Sequence changes in a nanobody modelled against a dinitrogenase cofactor biosynthesis domain protein

The target is a dinitrogenase iron-molybdenum cofactor biosynthesis domain-containing protein from the Bacteroidota/Chlorobiota group.

Target sequence: MLIAITSESMDLNSSVAEKFGRTPFVVFYDTEKNTFEFLRNPYANIFGGAGIQTAQFMIEKNAGAVITTEIGIHPLRLLESANVKVYSCAKKQVVEIVNQFVEGKLPIVQHGYSQKVSRGVIGRKRRNRNKNI

Starting nanobody, numbered sequentially along its chain: QVQLVESGGGLVQAGASLRLSCAASGSTPSTVILQVGWYRQAPGKQRELVAAINPILRTINYADSVKGRFTISRDRAKNMVYLQMNSLKPEDTAVYYCNFAYFVNLRNLESWGQGTQVTVSS

Predicted structure:
């Protein structure tokens, strides 16, 4: 399986990048080959849609999982629609996060269940809450 | 690049023990070890994995033929890898090679030692 991790530099001892869409690098770990590959994120500095474009970049690289500190709702939805699982981690070294992932210690990030309850913001009042949120 | 030197091979009787050592040098602080292991090759056969440590996945893997008899270990401070071989059998006769897989300068690389002969007489 190919795991994509947001990274602040091209070094396995570097920290996981905090901003998913604006991560300067993405490191890919192939769990079958036991190999690493760093790629520069071409979308780190675009003025809009960085999260969506970064997610699409990872999908095009055949990532089976994504690990990052935090992620916005729109790139998360895109990754989920492509059957890419998203895991959250603390800001630690990339190699340390790979270990935690393999040990099953990273929580999965999911869209929708809480969002559907939040969409009920139009349901927590009478009849005139037709505001898209 | 990482350089490897094996030692500890020899001629022994079946049922005996041997300890192989692998001394590694030439790594830098930016070198990340992906796997350390022992392979063996008997005459006329393909090289086969004997034992490996994956420090990334935190796993140890053994060939079925050596499980329970052989133990791989690592001394990171001394840059040493060991293979303790107990209850040796004639079919363990081979040249044993140390192998490191590592990541440095954006490249996935391997290094091999020269090999050490292990001969187990019946």
């Amino acid at each position: 399986m190919l795991i994509a991790i947001t990274s602040e530099s091209m070094d396995l001892n570097s920290s996981v990048a905090e901003k998913f869409g604006r991560t300067p690098f993405v490191v890919f770990y192939d769990t079958e080959k036991n190999t690493f590959e760093f790629l520069r994120n071409p979308y780190a500095n675009i003025f809009g849609g960085a999260g969506i474009q970064t997610a699409q970049f990872m999908i095009e690289k055949n990532a089976g999982a994504v690990i990052t500190t935090e992620i916005g709702i729109h790139p998360l939805r895109l990754l989920e629609s492509a059957n890419v699982k998203v895991y959250s981690c603390a800001k630690k070294q990339v190699v340390e996060i790979v270990n935690q992932f393999v040990e099953g210690k990273l929580p999965i990030v999911q869209h929708g269940y809480s969002q559907k309850v939040s969409r009920g913001v139009i349901g927590r009042k009478r009849r005139n809450r037709n505001k898209n949120i | 690049q990482v350089q490897l030197v094996e030692s500890g091979g020899g001629l022994v009787q079946a049922g005996a023990s041997l300890r192989l050592s692998c001394a590694a040098s030439g790594s830098t602080p930016s070198t990340v070890i992906l796997q350390v292991g022992w392979y063996r090759q008997a005459p006329g056969k393909q090289r086969e994995l004997v034992a490996a440590i994956n420090p990334i996945l935190r796993t140890i893997n053994y060939a079925d033929s050596v499980k329970g008899r052989f133990t791989i270990s690592r001394d990171r401070a001394k840059n040493m890898v060991y293979l303790q071989m107990n209850s040796l059998k004639p079919e363990d006769t081979a040249v044993y090679y140390c192998n490191f897989a590592y990541f440095v300068n954006l490249r996935n690389l391997e290094s091999w030692g020269q090999g050490t002969q292990v001969t187990v007489s019946s």

All structures and all shifts in binding described here are computed predictions, untested by experiment.

Round 1 makes the binder changes L34K in CDR1, P55S in CDR2 and N108Q in CDR3, and gives a large predicted loss. In the starting design, L34 rests on target F36 and makes a backbone hydrogen bond to target N34. Binder N108 lies against target T35 and hydrogen-bonds to the F36 backbone, while binder P55 only grazes target N99. The variant cannot be placed reliably. A charged lysine beside an aromatic ring is one possible cause, but the changes are not separated. The starting design remains the baseline.

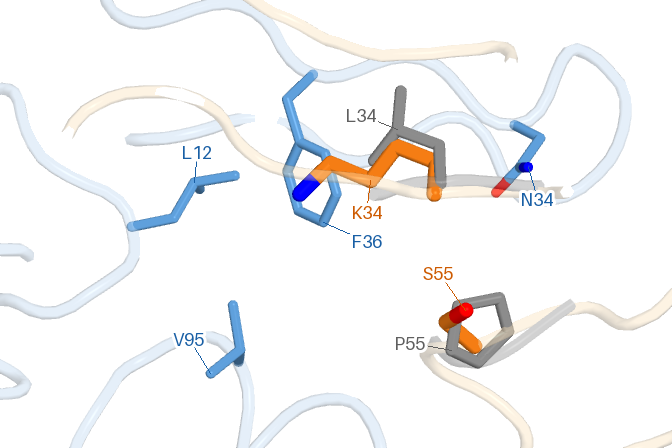
L34K and P55S laid onto the earlier pose near target L12, N34, F36 and V95, with old side chains gray, new ones orange and target residues blue. In every panel, a dashed line is a polar contact in that particular model; the text counts only contacts that most of the models share.

Round 2 combines I56L and L57K in CDR2 with L106F in CDR3, and is predicted to be severely damaging. All three original side chains make nonpolar contacts: I56 with target Y29 and V98, L57 with target Y29 and V102, and L106 with target M10. Altering their shape or charge may spoil this packing, although no dependable model of the variant complex shows how. The changes are dropped.

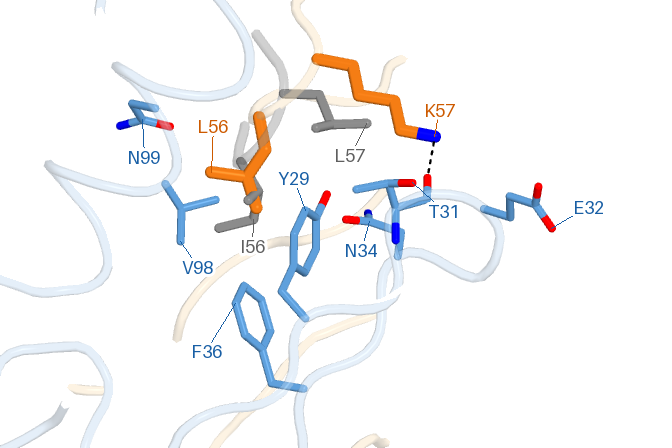
I56L and L57K among target residues including Y29, T31, F36 and V98.

In round 3, the single CDR3 change N105G brings a large predicted loss and is discarded. Binder N105 has no persistent contact with the target, and the variant has no well-defined pose, so contacts do not explain the result. Glycine may loosen the loop in this particular sequence background.

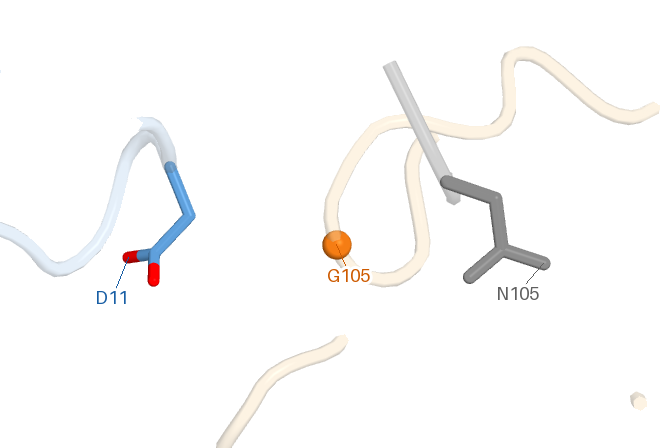
N105G near target D11.

Round 4 introduces V32H, Q35G and V36D in CDR1, for a predicted gain. Binder H32 sits against target L12 as the valine did, position 35 still only brushes target N34, and position 36 makes no lasting contact. The binder shifts, so that L57 reaches target T31 and I56 leaves target V98. The gain cannot be assigned to any one change, and all three enter the new baseline.

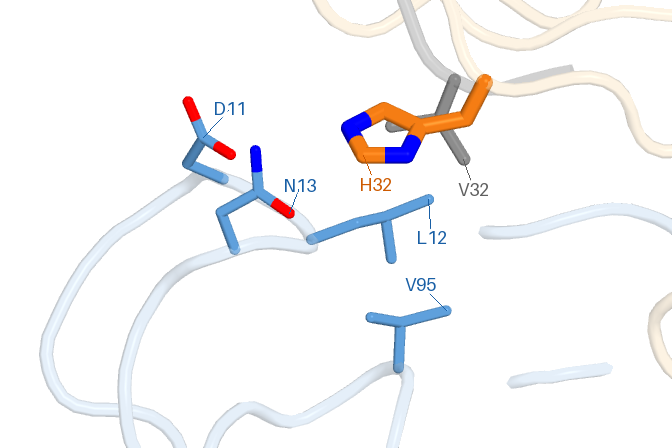
V32H with target D11, L12, N13 and V95.

Round 5 makes the reversion D36V, which is predicted to be advantageous. Neither residue holds a contact with the target, though binder L34 now also packs against target N34, and R58 loses a hydrogen bond to target N99. The effect is probably indirect, with valine perhaps suiting the local fold better than a charged aspartate. The baseline is now the starting sequence with V32H and Q35G.

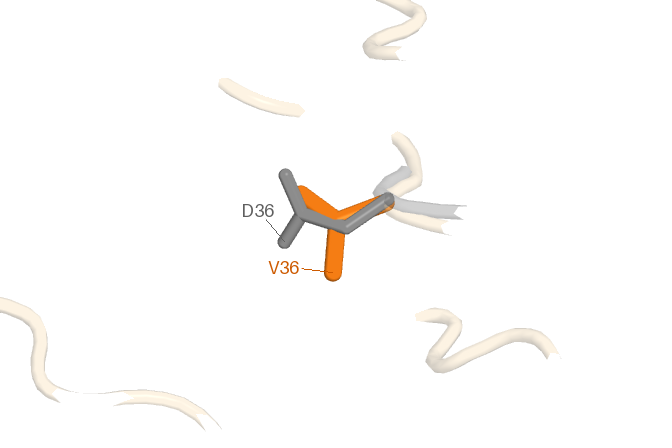
D36V, with no target residue close enough to draw.

Round 6 joins T59R in CDR2 with A101K and N105G in CDR3, and the set is predicted to be tolerated, without a gain. None of these positions engages the target consistently, before or after. The loss from N105G in round 3 does not recur, so its effect seems to depend on the surrounding sequence. The baseline is unchanged.

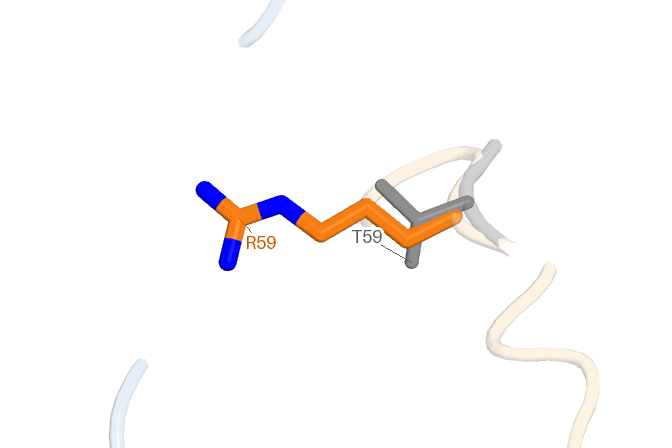
T59R, with the old binder laid onto the new pose and no target residue in range.

T59R alone, in round 7, leaves predicted binding about level. The arginine makes glancing contact with target V102. As the pose moves, binder R58 trades its salt bridge with target E103 for one with E96, and binder L34 loses its packing against target N34. These differences may roughly cancel, and the change is not kept.

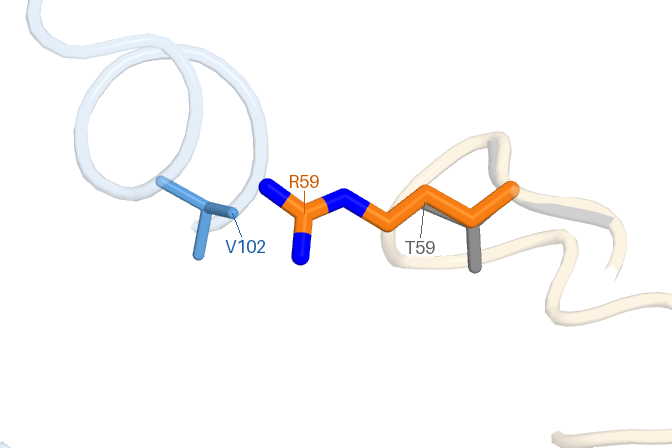
T59R beside target V102, with the old binder laid onto the new pose.

Round 8 applies P29Q in CDR1 together with L57K and N108S, and a large predicted loss follows. Binder position 29 gives up a marginal contact with target N13, while S108 preserves the contacts of the asparagine. Where L57 packed against target Y29 and T31, K57 hydrogen-bonds to the T31 backbone and lies on target V102 in a shifted pose. Both sets containing L57K fare badly, which suggests that a charge suits this site poorly, but neither isolates it. The set is rejected.

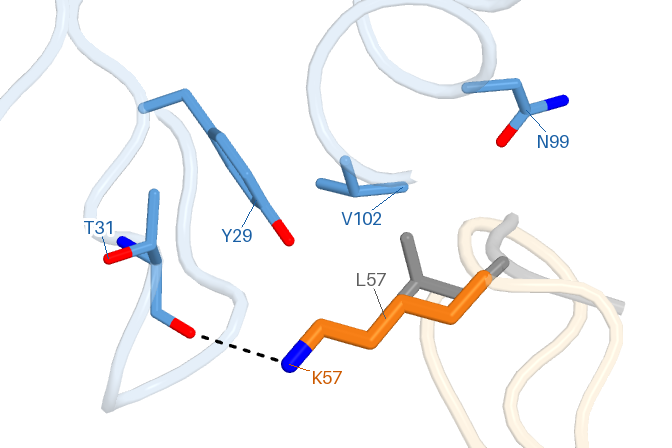
L57K with target Y29, T31, N99 and V102, the old binder laid onto the new pose.

Round 9 tests F103I in CDR3, which is predicted to be highly damaging and is not retained. Binder F103 spans target L12, F36 and F38. Isoleucine keeps L12 and F38 but no longer reaches F36, and binder L34 stops packing against target N34. A patch containing two phenylalanines appears to favor a broad aromatic ring over a smaller, branched side chain.

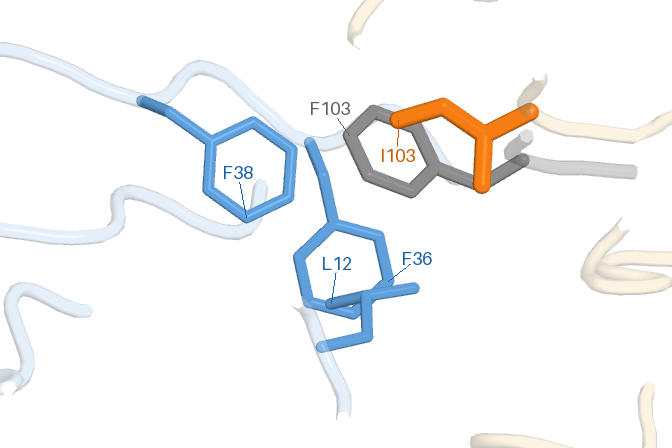
F103I against target L12, F36 and F38.

With L34F in round 10, the predicted loss is large and the baseline stands. The binder leucine fits against target N34 and F36 while making its backbone hydrogen bond to N34. The phenylalanine variant has no reliable pose. Its ring may be too bulky for a site where the two chains approach so closely.

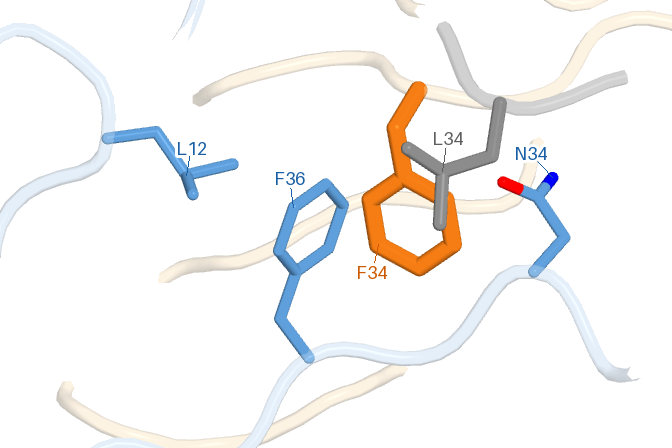
L34F beside target L12, N34 and F36.

Round 11 changes the same position with L34P, also at a heavy predicted loss. Again the complex cannot be modelled with confidence. Proline lacks an amide hydrogen and restricts the main chain, so it plausibly disturbs the backbone hydrogen bond to target N34 as well as the packing against target F36. Leucine stays.

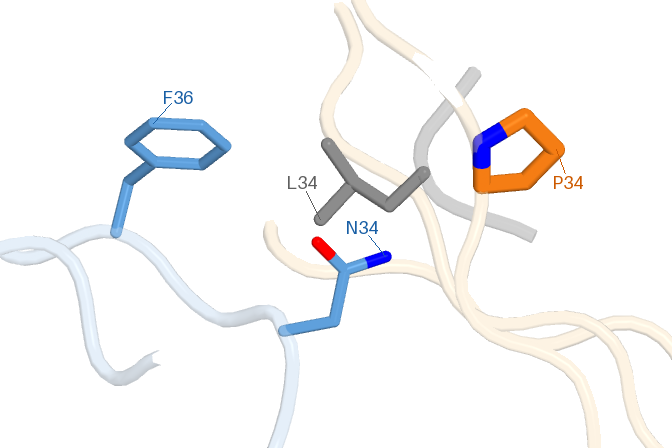
L34P beside target N34 and F36.

Round 12 brings together N54Y in CDR2, F103I and N108S, and is predicted to be strongly damaging. In the baseline, binder N54 only skims target Y29 and N34. No trustworthy pose shows where the larger tyrosine would go. Since F103I alone gives a large predicted loss, this round says little about the other two changes, and none is adopted.

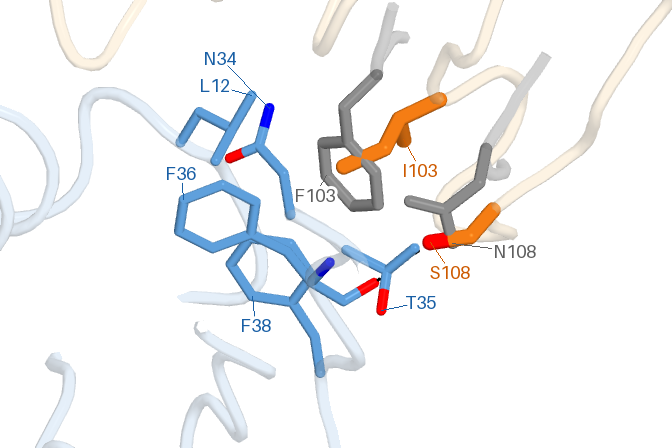
F103I and N108S with target L12, N34, T35, F36 and F38.

In round 13, T28S and H32Y in CDR1, with L106G, produce a large predicted loss. Binder position 28 makes no regular contact in either form. Y32 keeps the histidine's packing against target L12 and its hydrogen bond to target N13, and adds packing against N13. Glycine, however, removes the contacts of binder L106 with target M10 and F38. That missing nonpolar cover is the likeliest cause, though this round does not isolate it. The baseline holds.

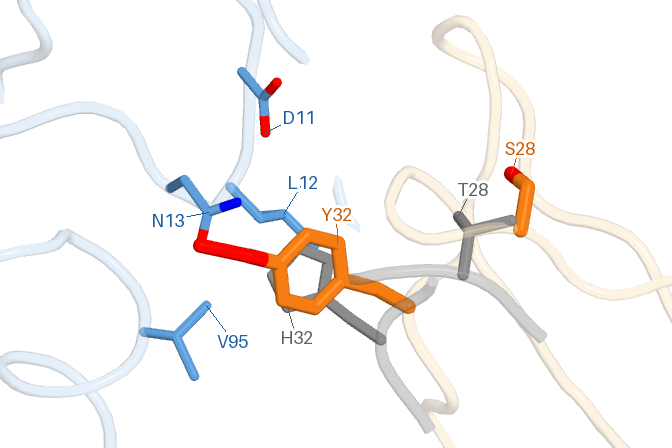
H32Y and T28S near target D11, L12, N13 and V95.

Round 14 comprises H32M, G35S and F103Y, which together are predicted to be very damaging. Binder M32 lies against target L12 and V95 but lacks the hydrogen bond to N13. Binder S35 remains at the fringe of target N34, and Y103 still covers target L12, F36 and F38. The lost hydrogen bond, a hydroxyl added to a nonpolar patch or the replacement of glycine could each contribute. All three changes are set aside.

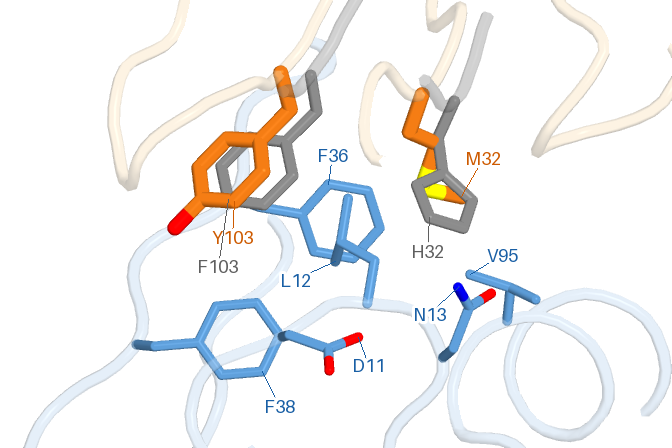
F103Y and H32M with target residues including L12, N13, F36, F38 and V95.

Round 15 makes H32Y, G35M and T59K, for a predicted loss, though a smaller one than in the preceding round. Here Y32 contacts target L12 and V95 without bonding to N13, and binder M35 and K59 touch the target only lightly. In the altered pose, binder I56 moves from target Y29 to V95 and V98 and gains a backbone hydrogen bond to N99. Binder R58 loses its salt bridge with target E103. The new contacts apparently fail to make up for the old, and the variant is dropped.

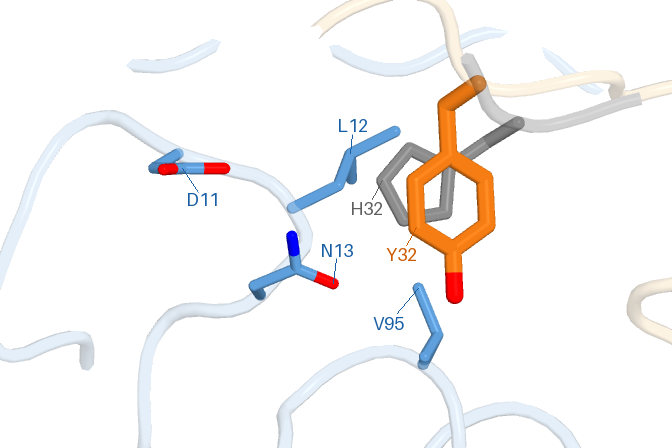
H32Y with target D11, L12, N13 and V95.

P29N, G35Q and F103V, in round 16, lead to a large predicted loss and are not carried forward. Binder N29 gains a backbone hydrogen bond to target N13, and Q35 scarcely meets target N34. V103 still reaches target L12, F36 and F38, so the contact partners alone do not account for the outcome. Valine probably covers the patch less fully than phenylalanine, in keeping with F103I.

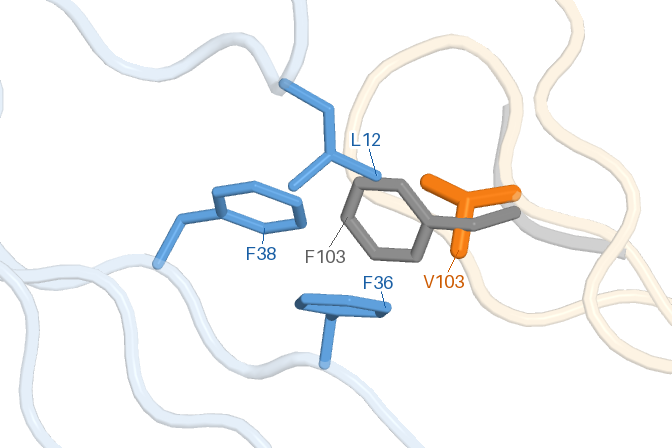
F103V against target L12, F36 and F38.

Round 17 introduces L34I, L57I and R58F, and is predicted to be neutral. Binder I34 retains the backbone hydrogen bond to target N34 and the packing against target F36. In CDR2, I57 contacts target V102 in place of Y29 and T31, and binder I56 moves from target Y29 to V98. F58 rests on target N99, replacing the salt bridge with target E103. This loop seems able to accept another nonpolar arrangement along the target helix, but without a gain the baseline is kept.

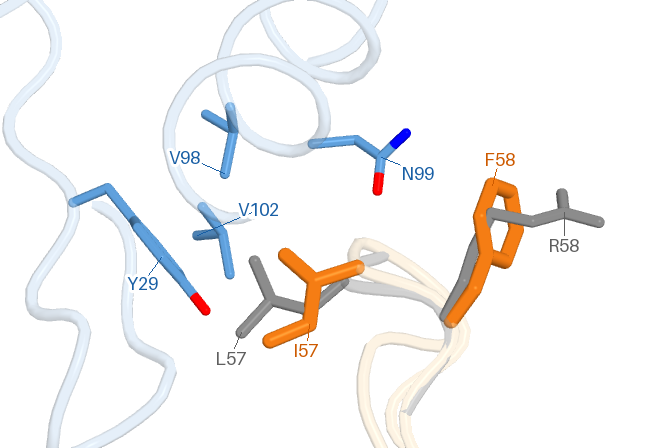
L57I and R58F with target Y29, V98, N99 and V102, the old binder laid onto the new pose.

Round 18 tests L106G alone, and the change is predicted to be severely damaging. The contacts with target M10 and F38 disappear and the binder shifts. The leucine probably anchors this part of CDR3, and its removal could by itself explain round 13. The change is rejected.

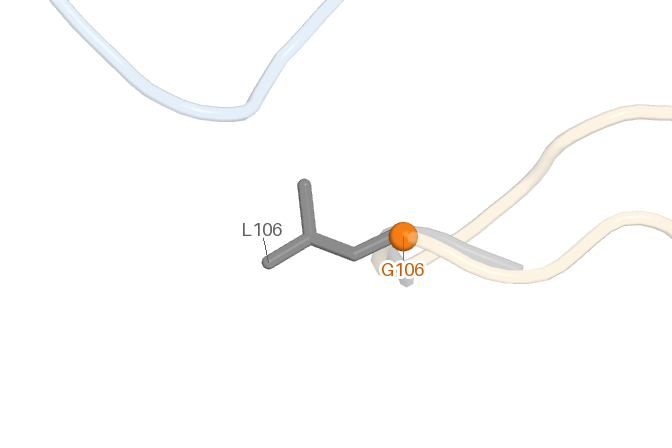
L106G, with the old binder laid onto the new pose and no target residue near enough to show.

The best design overall is the baseline from round 5, which carries V32H and Q35G. It has a confidently modelled interface and a predicted gain over the start.

Final sequence: QVQLVESGGGLVQAGASLRLSCAASGSTPSTHILGVGWYRQAPGKQRELVAAINPILRTINYADSVKGRFTISRDRAKNMVYLQMNSLKPEDTAVYYCNFAYFVNLRNLESWGQGTQVTVSS

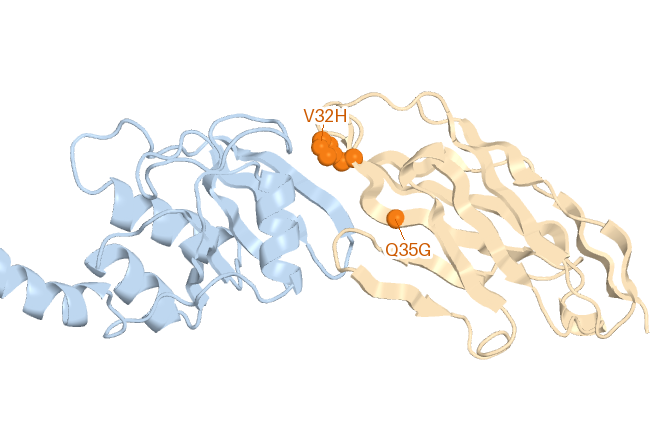
The final complex, with the target pale blue, the binder pale orange and the side chains that differ from the start as orange spheres.

The predictions favor a binder that covers the nonpolar surface formed by target M10, L12, F36 and F38. The clearest preferences, each supported by single changes, are phenylalanine at binder position 103, leucine at 106 and an aliphatic residue at 34, where leucine or isoleucine keeps the backbone hydrogen bond to target N34. Histidine at 32, which contacts target L12 and hydrogen-bonds to N13, is favored together with glycine at 35, although their contributions are not separated. Binder N108 adds a hydrogen bond to the backbone of target F36. In CDR2, nonpolar I56 and L57 cover target Y29, and R58 pairs with target E103, a salt bridge that appears replaceable.

The predictions disfavor smaller side chains at binder position 103, glycine at 106, phenylalanine or proline at 34 and aspartate at 36. Lysine at 34 or 57, tyrosine at 103 and tyrosine or methionine at 32 are also suspect, but only on the evidence of combined changes.